Mutational analysis of a nanobody designed against CbpM

The target was the chaperone modulatory protein CbpM from Pseudoroseomonas.

Target sequence: MPRRTIFLQAGLGEARLEAWVAEGWIGRDTAPDEAELARIALIQALTEELGVNEAGVDVALGLLDQLHGLRRALRQMQAELDRLPPPLRTALIEAARRGD

Starting nanobody, numbered sequentially along the chain: QVQLVESGGGSVQAGGSLRLSCAASGYTGGIFIVAWFRQAPGKGDERVAVIFIGSGTTNYADSVKGRFTISQDNAKNTVYLQMNSLKPEDTALYYCASLNILSDLKFSLNWGQGTQVTVSS

Backbone model:
């Protein structure tokens, strides 16, 4: 699906699209996936609803990347715990509840 | 879902100070941004301050810069707006909003009901 058509469906005009690409907020010359469409919606909420300026969007997107990275790390840690034998996993959880 | 409740409004003479509170309850772990807005009679809404939760980065409208300070107390899930050197032009309904990150693909906007600030000359 053409990149321009997808952005027009999200309510993003061509001039705004080019500005956001130039700022590095959205990807250049790739078909947006579900995550990038969500990112576009977020940038619209920041600017149109909350009145966040360009410097603020830069900060927001950097913080968002950190948040998503932490969520991935936590999910990986949970997967490691789930691979432990049940008696060991139960023992570790009990030890954590006791405070170490 | 997050519920936002403002408090601290009231009447004050010009030159005075007030501190508003925006208290969050419910699912607060995803709060990413909190903003203060105001609506004066016969005017549109103005965003007066914003804070990025975690980093503490802030931004202010030119009309309040140097007089208003936004801050956070994450232990109490509360964001404050300290308003100093108040002017009659600051008279408005003040309300807060939050943007919450729910997942990689979802966010929500939440709005408080507001607290009235009246500044008499």

All structures were modeled, and every effect on binding should be read as a prediction rather than a measurement.

The first variant carried Phe32→Trp in CDR1, where the original ring lay against target Ala60, Leu63 and Leu64. With this mutation, the binder was predicted to grip the target far more weakly than the starting design, which remained the incumbent. No reliable binding mode emerged. The larger indole may have been too bulky for this helical surface.

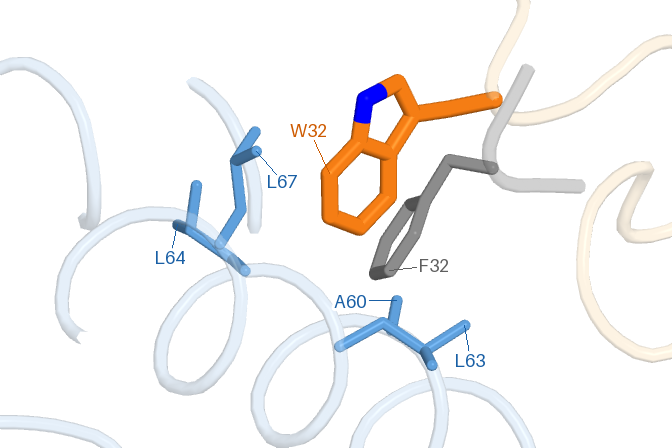
Phe32→Trp is shown beside target Ala60, Leu63, Leu64 and Leu67, with the old side chain gray, the new one orange and target residues blue. Dashes in these pictures mark polar contacts in a single prediction; only those that persist from model to model count as bonds in the text.

Ala35→Ser/Phe52→Tyr/Ser55→Arg spanned CDR1 and CDR2. Binder Phe52 had covered target Gly56, Ala60 and Leu63, while binder Ala35 and Ser55 grazed target Leu50 and Leu63, respectively. Introducing these mutations sharply decreased predicted affinity, and the binder could not be placed with confidence. All three added polarity near nonpolar residues, a plausible cost that could not be assigned to any one of them.

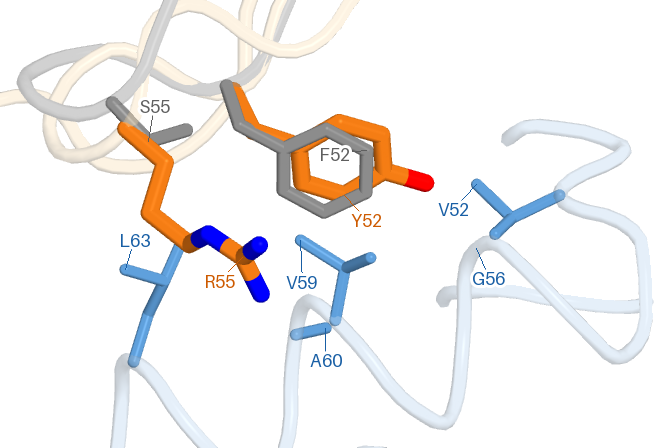
Phe52→Tyr and Ser55→Arg are overlaid on the earlier pose near target Gly56, Ala60 and Leu63.

Phe32→Lys/Leu99→Val/Ser103→Glu replaced the ring on target Ala60, Leu63 and Leu64 along with two CDR3 residues. Leu99 had rested on target Leu42 and Leu50, and Ser103 had brushed target His68 and Arg71. Against the target, this variant was predicted to perform far worse than the incumbent. Its geometry was uncertain, but a charge on a hydrophobic patch and a shorter side chain at position 99 could both have contributed.

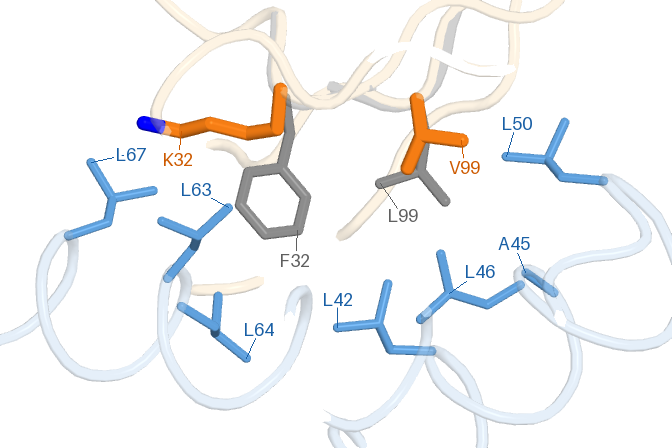
Leu99→Val and Phe32→Lys are overlaid on the earlier pose near target Leu42, Leu50, Leu63 and Leu64.

Leu99→Gly/Leu109→Tyr changed two CDR3 leucines that shared target Leu50, the former also touching target Leu42 and the latter Glu49. Computationally, this binder bound much less favorably than the incumbent, with no well-defined complex. Glycine presumably removed packing and loosened the loop, although the tyrosine may also have fitted poorly.

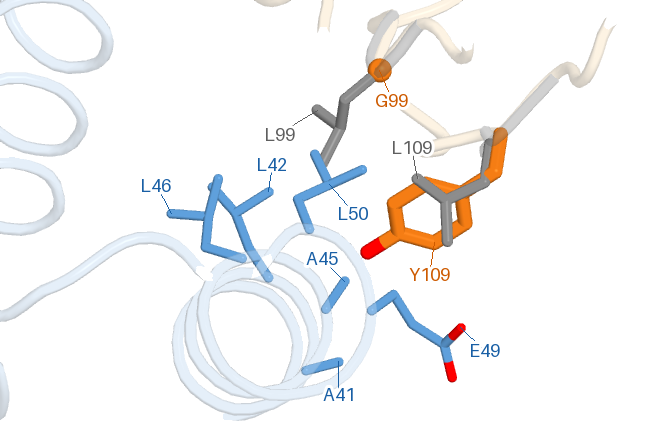
Leu109→Tyr and Leu99→Gly are overlaid on the earlier pose near target Leu42, Glu49 and Leu50.

Asp104→Glu lengthened a CDR3 side chain that had leaned on target His68 and formed a hydrogen bond with it. The result was likely a better binder, by prediction, and became the incumbent. Glu104 lost the hydrogen bond but stayed against His68 and gained a salt bridge to target Arg72. The extra methylene probably brought the carboxylate within reach of this basic residue, one helical turn farther along.

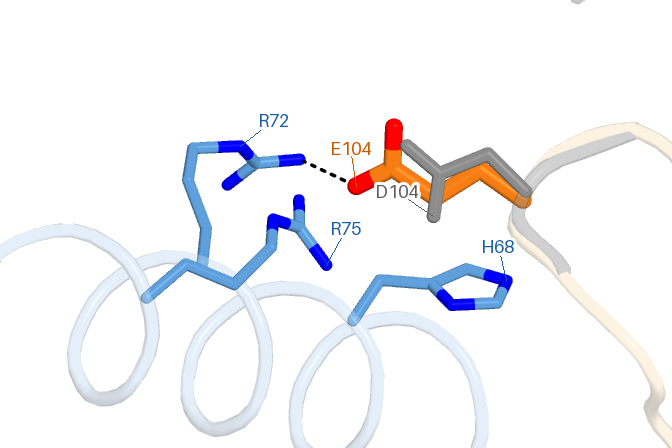
Asp104→Glu is shown with target His68, Arg72 and Arg75.

With Glu104 retained, Ile33→Pro/Ser103→Thr/Leu109→Phe was tested. Ile33 in CDR1 had contacted target Leu50, binder Ser103 had skimmed target His68 and Arg71, and binder Leu109 had met target Glu49 and Leu50. The model suggested that the combination severely hindered recognition, and it gave no dependable pose. Proline may have distorted the backbone, or phenylalanine may have crowded its site.

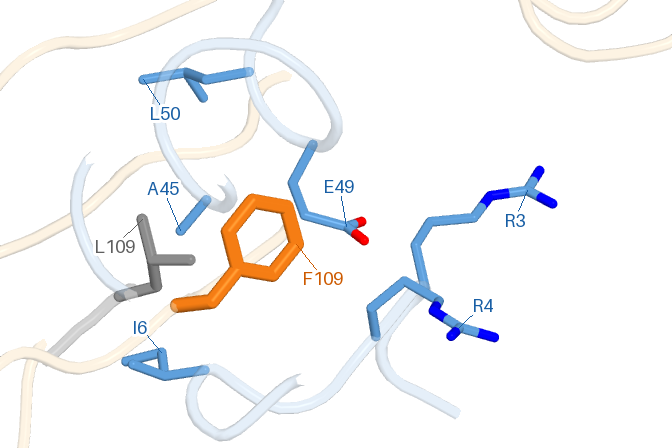
Leu109→Phe is shown with target Ala45, Glu49 and Leu50.

Leu99→Lys/Phe107→Ile/Leu109→Asp altered three hydrophobic CDR3 residues. Phe107 had sat on target Ala41, Leu42 and Ala45, and both leucines had touched target Leu50. With these mutations, the binder was expected to hold the target far less well. No convincing complex formed, possibly because two charged groups would have had to shed water beside the target's leucines.

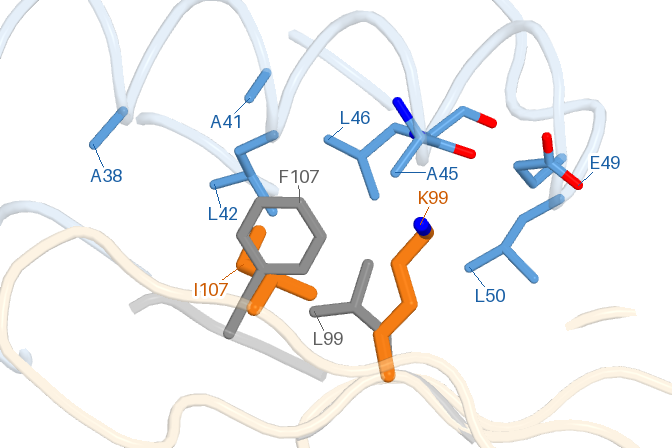
Phe107→Ile and Leu99→Lys are overlaid on the earlier pose near target Ala41, Leu42, Ala45 and Leu50.

Phe32→Ala/Ala35→Leu/Leu105→Ala truncated the CDR1 ring on target Ala60, Leu63 and Leu64, enlarged the binder alanine near target Leu50, and shortened a CDR3 leucine on target Glu34 and Ala35. Introducing them greatly reduced computed affinity and left the binding mode unresolved. Lost nonpolar surface from the two truncations was a reasonable explanation.

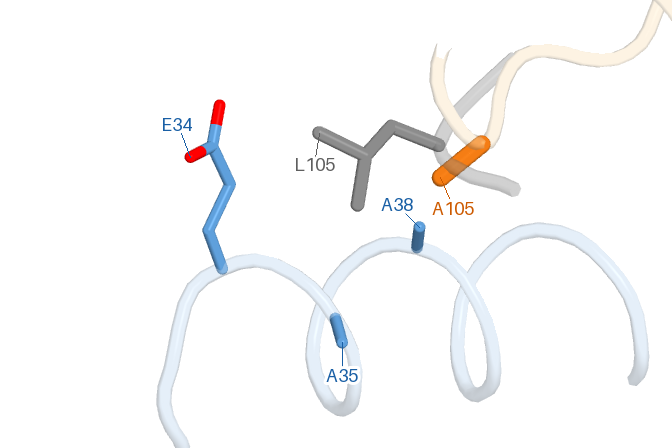
Leu105→Ala is overlaid on the earlier pose near target Glu34, Ala35 and Ala38.

Phe107→Tyr/Leu109→Tyr replaced the CDR3 residues lying along target Ala41, Leu42, Ala45, Glu49 and Leu50. In the predictions, this variant performed far worse than the incumbent and had no trustworthy orientation. The largely nonpolar helix face may have offered too little room, or no partners for the new hydroxyls.

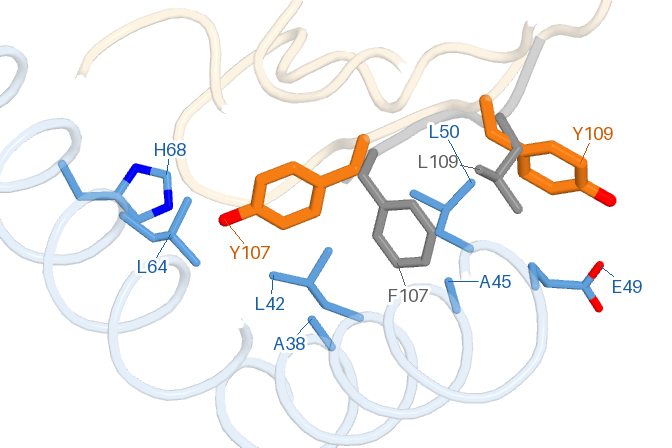
Phe107→Tyr and Leu109→Tyr are overlaid on the earlier pose near target Leu42, Ala45, Glu49 and Leu50.

Phe107→Lys alone exchanged the ring on target Ala41, Leu42 and Ala45 for a flexible cation. Computed binding was much less favorable than the incumbent's. Although the new contacts could not be determined, this single mutation implied that the patch of alanines and leucine preferred a hydrophobic partner.

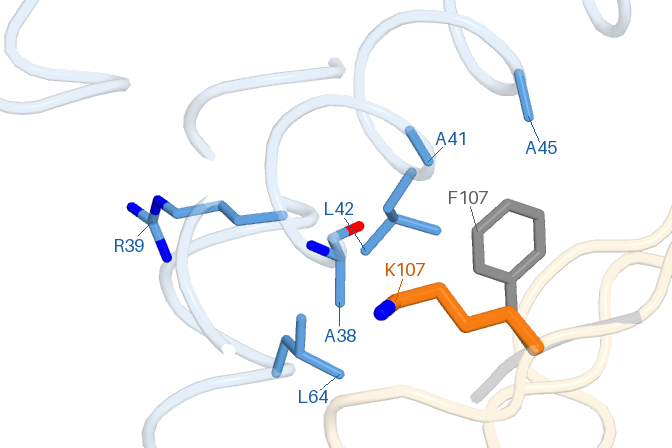
Phe107→Lys is overlaid on the earlier pose near target Ala38, Ala41, Leu42 and Ala45.

Ala35→Leu was next tested by itself, at a binder position that had only grazed target Leu50. The variant was predicted to be on par with the incumbent and was not kept. Leu35 packed against Leu50, and binder Phe32, Thr57 and Leu99 gained contacts with target Leu67, Val59 and Leu46, respectively, without evident benefit. This tolerance pointed to the alanine substitutions as the likelier problem in Phe32→Ala/Ala35→Leu/Leu105→Ala.

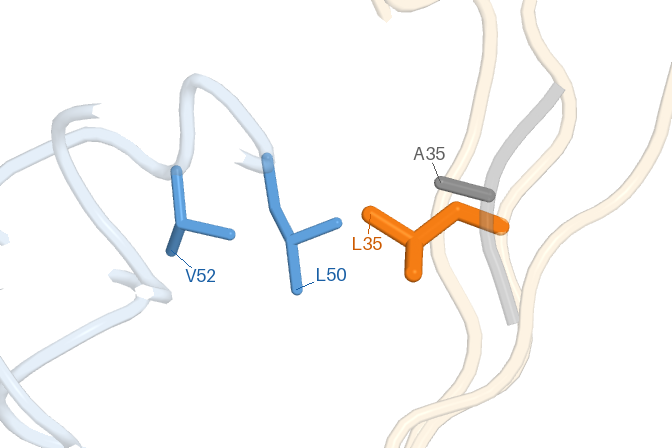
Binder Ala35→Leu is shown with target Leu50 and Val52.

In Phe52→Tyr/Ser103→Ala/Leu109→Ile, the original CDR2 ring had covered target Gly56, Val59, Ala60 and Leu63. The serine had lightly touched target His68 and Arg71, and the leucine had met Glu49 and Leu50. Modeling suggested that the mutations strongly impaired recognition. Yet Tyr52 donated a hydrogen bond to the target Gly56 backbone while keeping its other contacts, Ile109 additionally reached target Ala45, and Ala103 still brushed target His68. These contacts did not explain the loss, though Tyr52 had now appeared in two unfavorable variants.

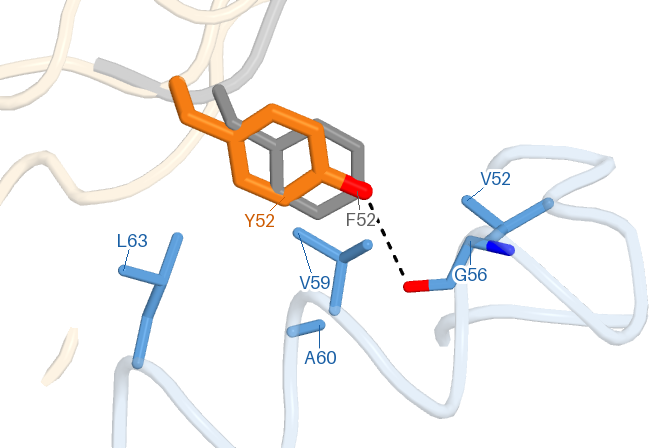
Phe52→Tyr is shown with target Gly56, Val59, Ala60 and Leu63.

Ile101→Gln changed a CDR3 residue nestled among target Leu42, Leu64 and Leu67. With glutamine there, the modeled grip on the target was far weaker, and no pose was reliable. Three leucines offer an amide no side-chain hydrogen bonds, so this site probably depended on hydrophobic packing.

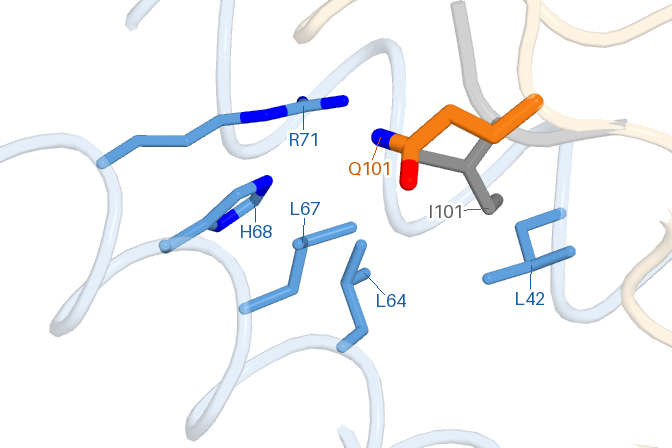
Ile101→Gln is shown with target Leu42, Leu64, Leu67, His68 and Arg71.

Phe52→Trp/Ser55→Leu/Ile101→Pro replaced the same isoleucine, the CDR2 ring on the target helix from Gly56 to Leu63, and a serine then resting on target Leu63. Introducing these mutations lowered predicted affinity steeply, leaving the complex poorly defined. Proline could have reshaped CDR3, and the larger CDR2 residues could have crowded the helix.

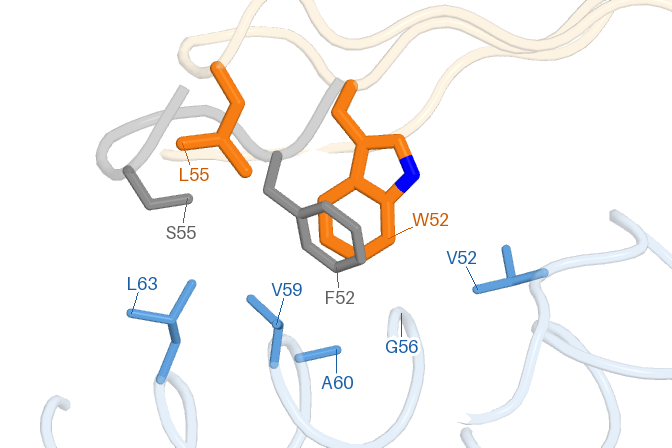
Phe52→Trp and Ser55→Leu are shown with target Gly56, Val59, Ala60 and Leu63.

Phe52→Trp/Ile101→Thr again changed the ring over target Gly56 and Ala60 and the isoleucine among the target's three leucines. This variant was computed to perform far worse than the incumbent, with no secure placement. Threonine kept the branching of isoleucine but was smaller and more polar, a likely drawback that could not be separated from the effect of tryptophan.

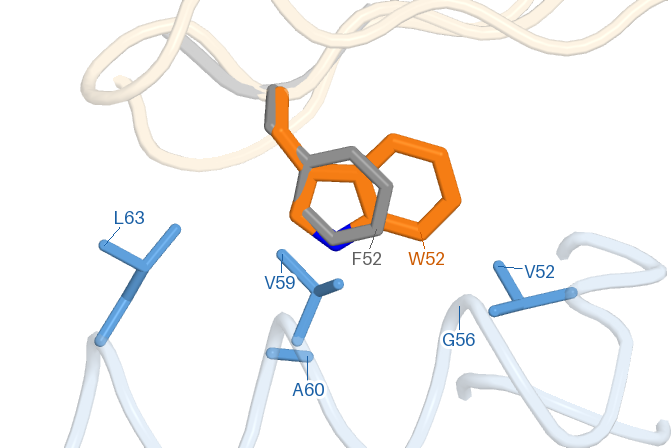
Phe52→Trp is overlaid on the earlier pose near target Gly56, Val59, Ala60 and Leu63.

Ser103→Thr/Leu105→Thr altered the CDR3 serine bordering target His68 and Arg71 and the leucine on target Glu34 and Ala35. Computationally, this binder bound more favorably than the incumbent and replaced it, carrying both threonines forward with Glu104. Each threonine kept its predecessor's partners, so the contacts did not account for the gain. Branching may have steadied the loop, or a more polar residue may have suited the neighborhood of target Glu34.

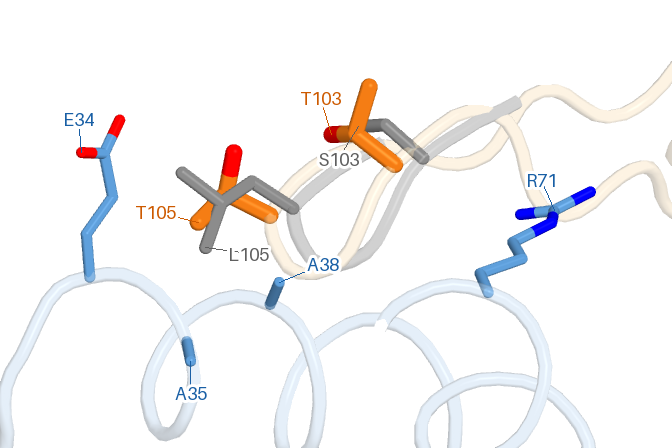
Leu105→Thr and Ser103→Thr are shown with target Glu34, Ala35, Ala38 and Arg71.

Phe32→Leu/Ile33→Leu/Leu109→Ile was made on that background. The phenylalanine had contacted target Ala60, Leu63 and Leu64, the isoleucine had skimmed Leu46 and Leu50, and the leucine had lain against Glu49 and Leu50. The prediction marked this as likely a better binder, and it became the incumbent. Leu32 kept target Ala60 and Leu63 but not Leu64, Leu33 added a faint contact with target Val52, and Ile109 kept both partners. Binder Thr57 gained target Val59, while binder Ser55 lost target Leu63. Reshaping these side chains while keeping them nonpolar may have improved the fit, but no single mutation could be credited.

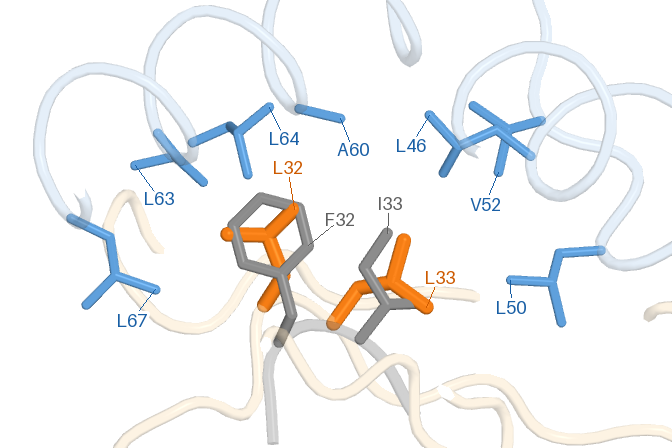
Phe32→Leu and Ile33→Leu are shown with target Leu46, Leu50, Val52, Ala60 and Leu63.

Gly54→Val/Thr57→Trp/Ile101→Glu changed a CDR2 glycine near target Leu63, the threonine on target Val59, and the isoleucine on target Leu42, Leu64 and Leu67, whose backbone hydrogen-bonded to Arg71. The model suggested that recognition was greatly hindered. In a shifted pose, Val54 made no stable contact, Trp57 covered target Ala55, Gly56 and Val59, and Glu101 formed a hydrogen bond to target His68 and a salt bridge to Arg71. Binder Leu32 lost both its partners. The new polar bonds apparently did not repay the lost hydrophobic packing.

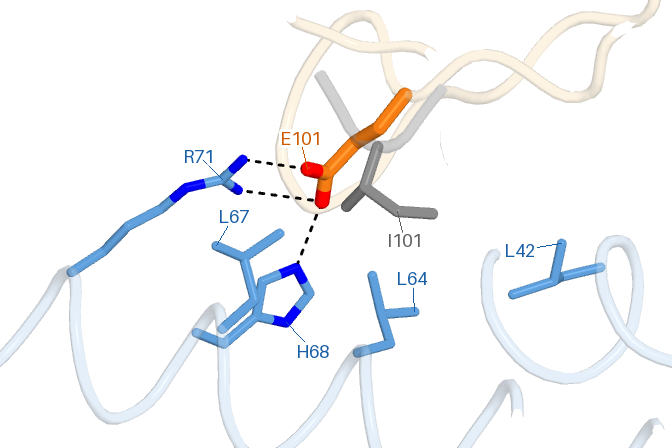
Ile101→Glu is shown with target Leu42, Leu64, Leu67, His68 and Arg71.

Leu33→Val/Phe52→Met/Glu104→Leu replaced a leucine loosely touching target Leu46, Leu50 and Val52, the ring spanning target Gly56 to Leu63, and the glutamate on target His68, which by then bridged to both Arg72 and Arg75. With these mutations, the binder was predicted to grip less well than the incumbent. The pose moved, placing Val33 on target Leu50 and Val52, Met52 on target Val52, Gly56 and Ala60, and Leu104 on target Leu67, His68 and Arg71. Loss of the salt bridges and reduced coverage of target Val59, Leu63 and Leu64 were both plausible causes.

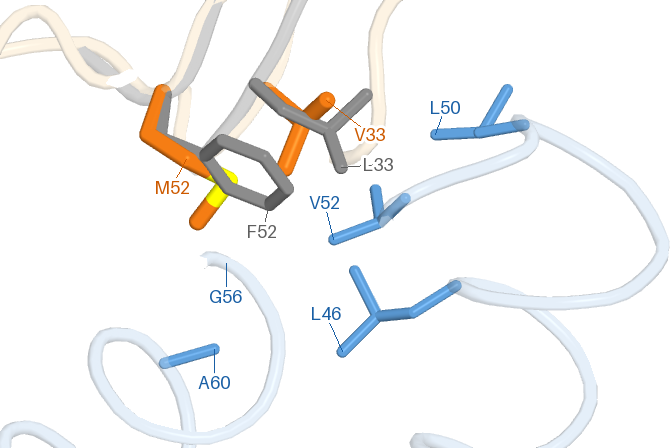
Phe52→Met and Leu33→Val are shown near target Leu50, Val52, Gly56 and Ala60, with the old binder overlaid on the new pose.

The best design overall carried Phe32→Leu/Ile33→Leu/Ser103→Thr/Asp104→Glu/Leu105→Thr/Leu109→Ile. It was predicted to bind far better than the starting nanobody, although its interface was modeled with only moderate confidence.

Final sequence: QVQLVESGGGSVQAGGSLRLSCAASGYTGGILLVAWFRQAPGKGDERVAVIFIGSGTTNYADSVKGRFTISQDNAKNTVYLQMNSLKPEDTALYYCASLNILTETKFSINWGQGTQVTVSS

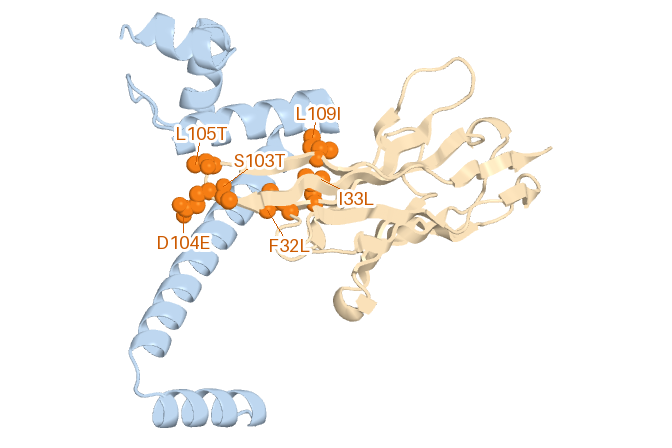
The final complex is shown with the target pale blue, the binder pale orange and the side chains that differ from the start as orange spheres.

Overall, the predictions favored a binder that covered the leucine- and alanine-rich helices of CbpM with nonpolar side chains of matching size. In CDR3 these were Ile101 and Phe107, the two best supported by single mutations, together with Leu99 and Ile109. Leu32 and Phe52 covered target Ala60 and Leu63, while the unmutated framework residues Phe37 and Arg47 engaged target Leu50 and the Gly51 backbone. Beyond this core, the predictions favored glutamate at binder position 104, within reach of target Arg72 and Arg75, and threonines at 103 and 105 as a pair. They disfavored tryptophan at 32, glutamine at 101 and lysine at 107. On the weaker evidence of combined mutations, they also argued against prolines at 33 or 101, charges or deep truncations in the core, larger rings at 52 and aromatic residues at 109.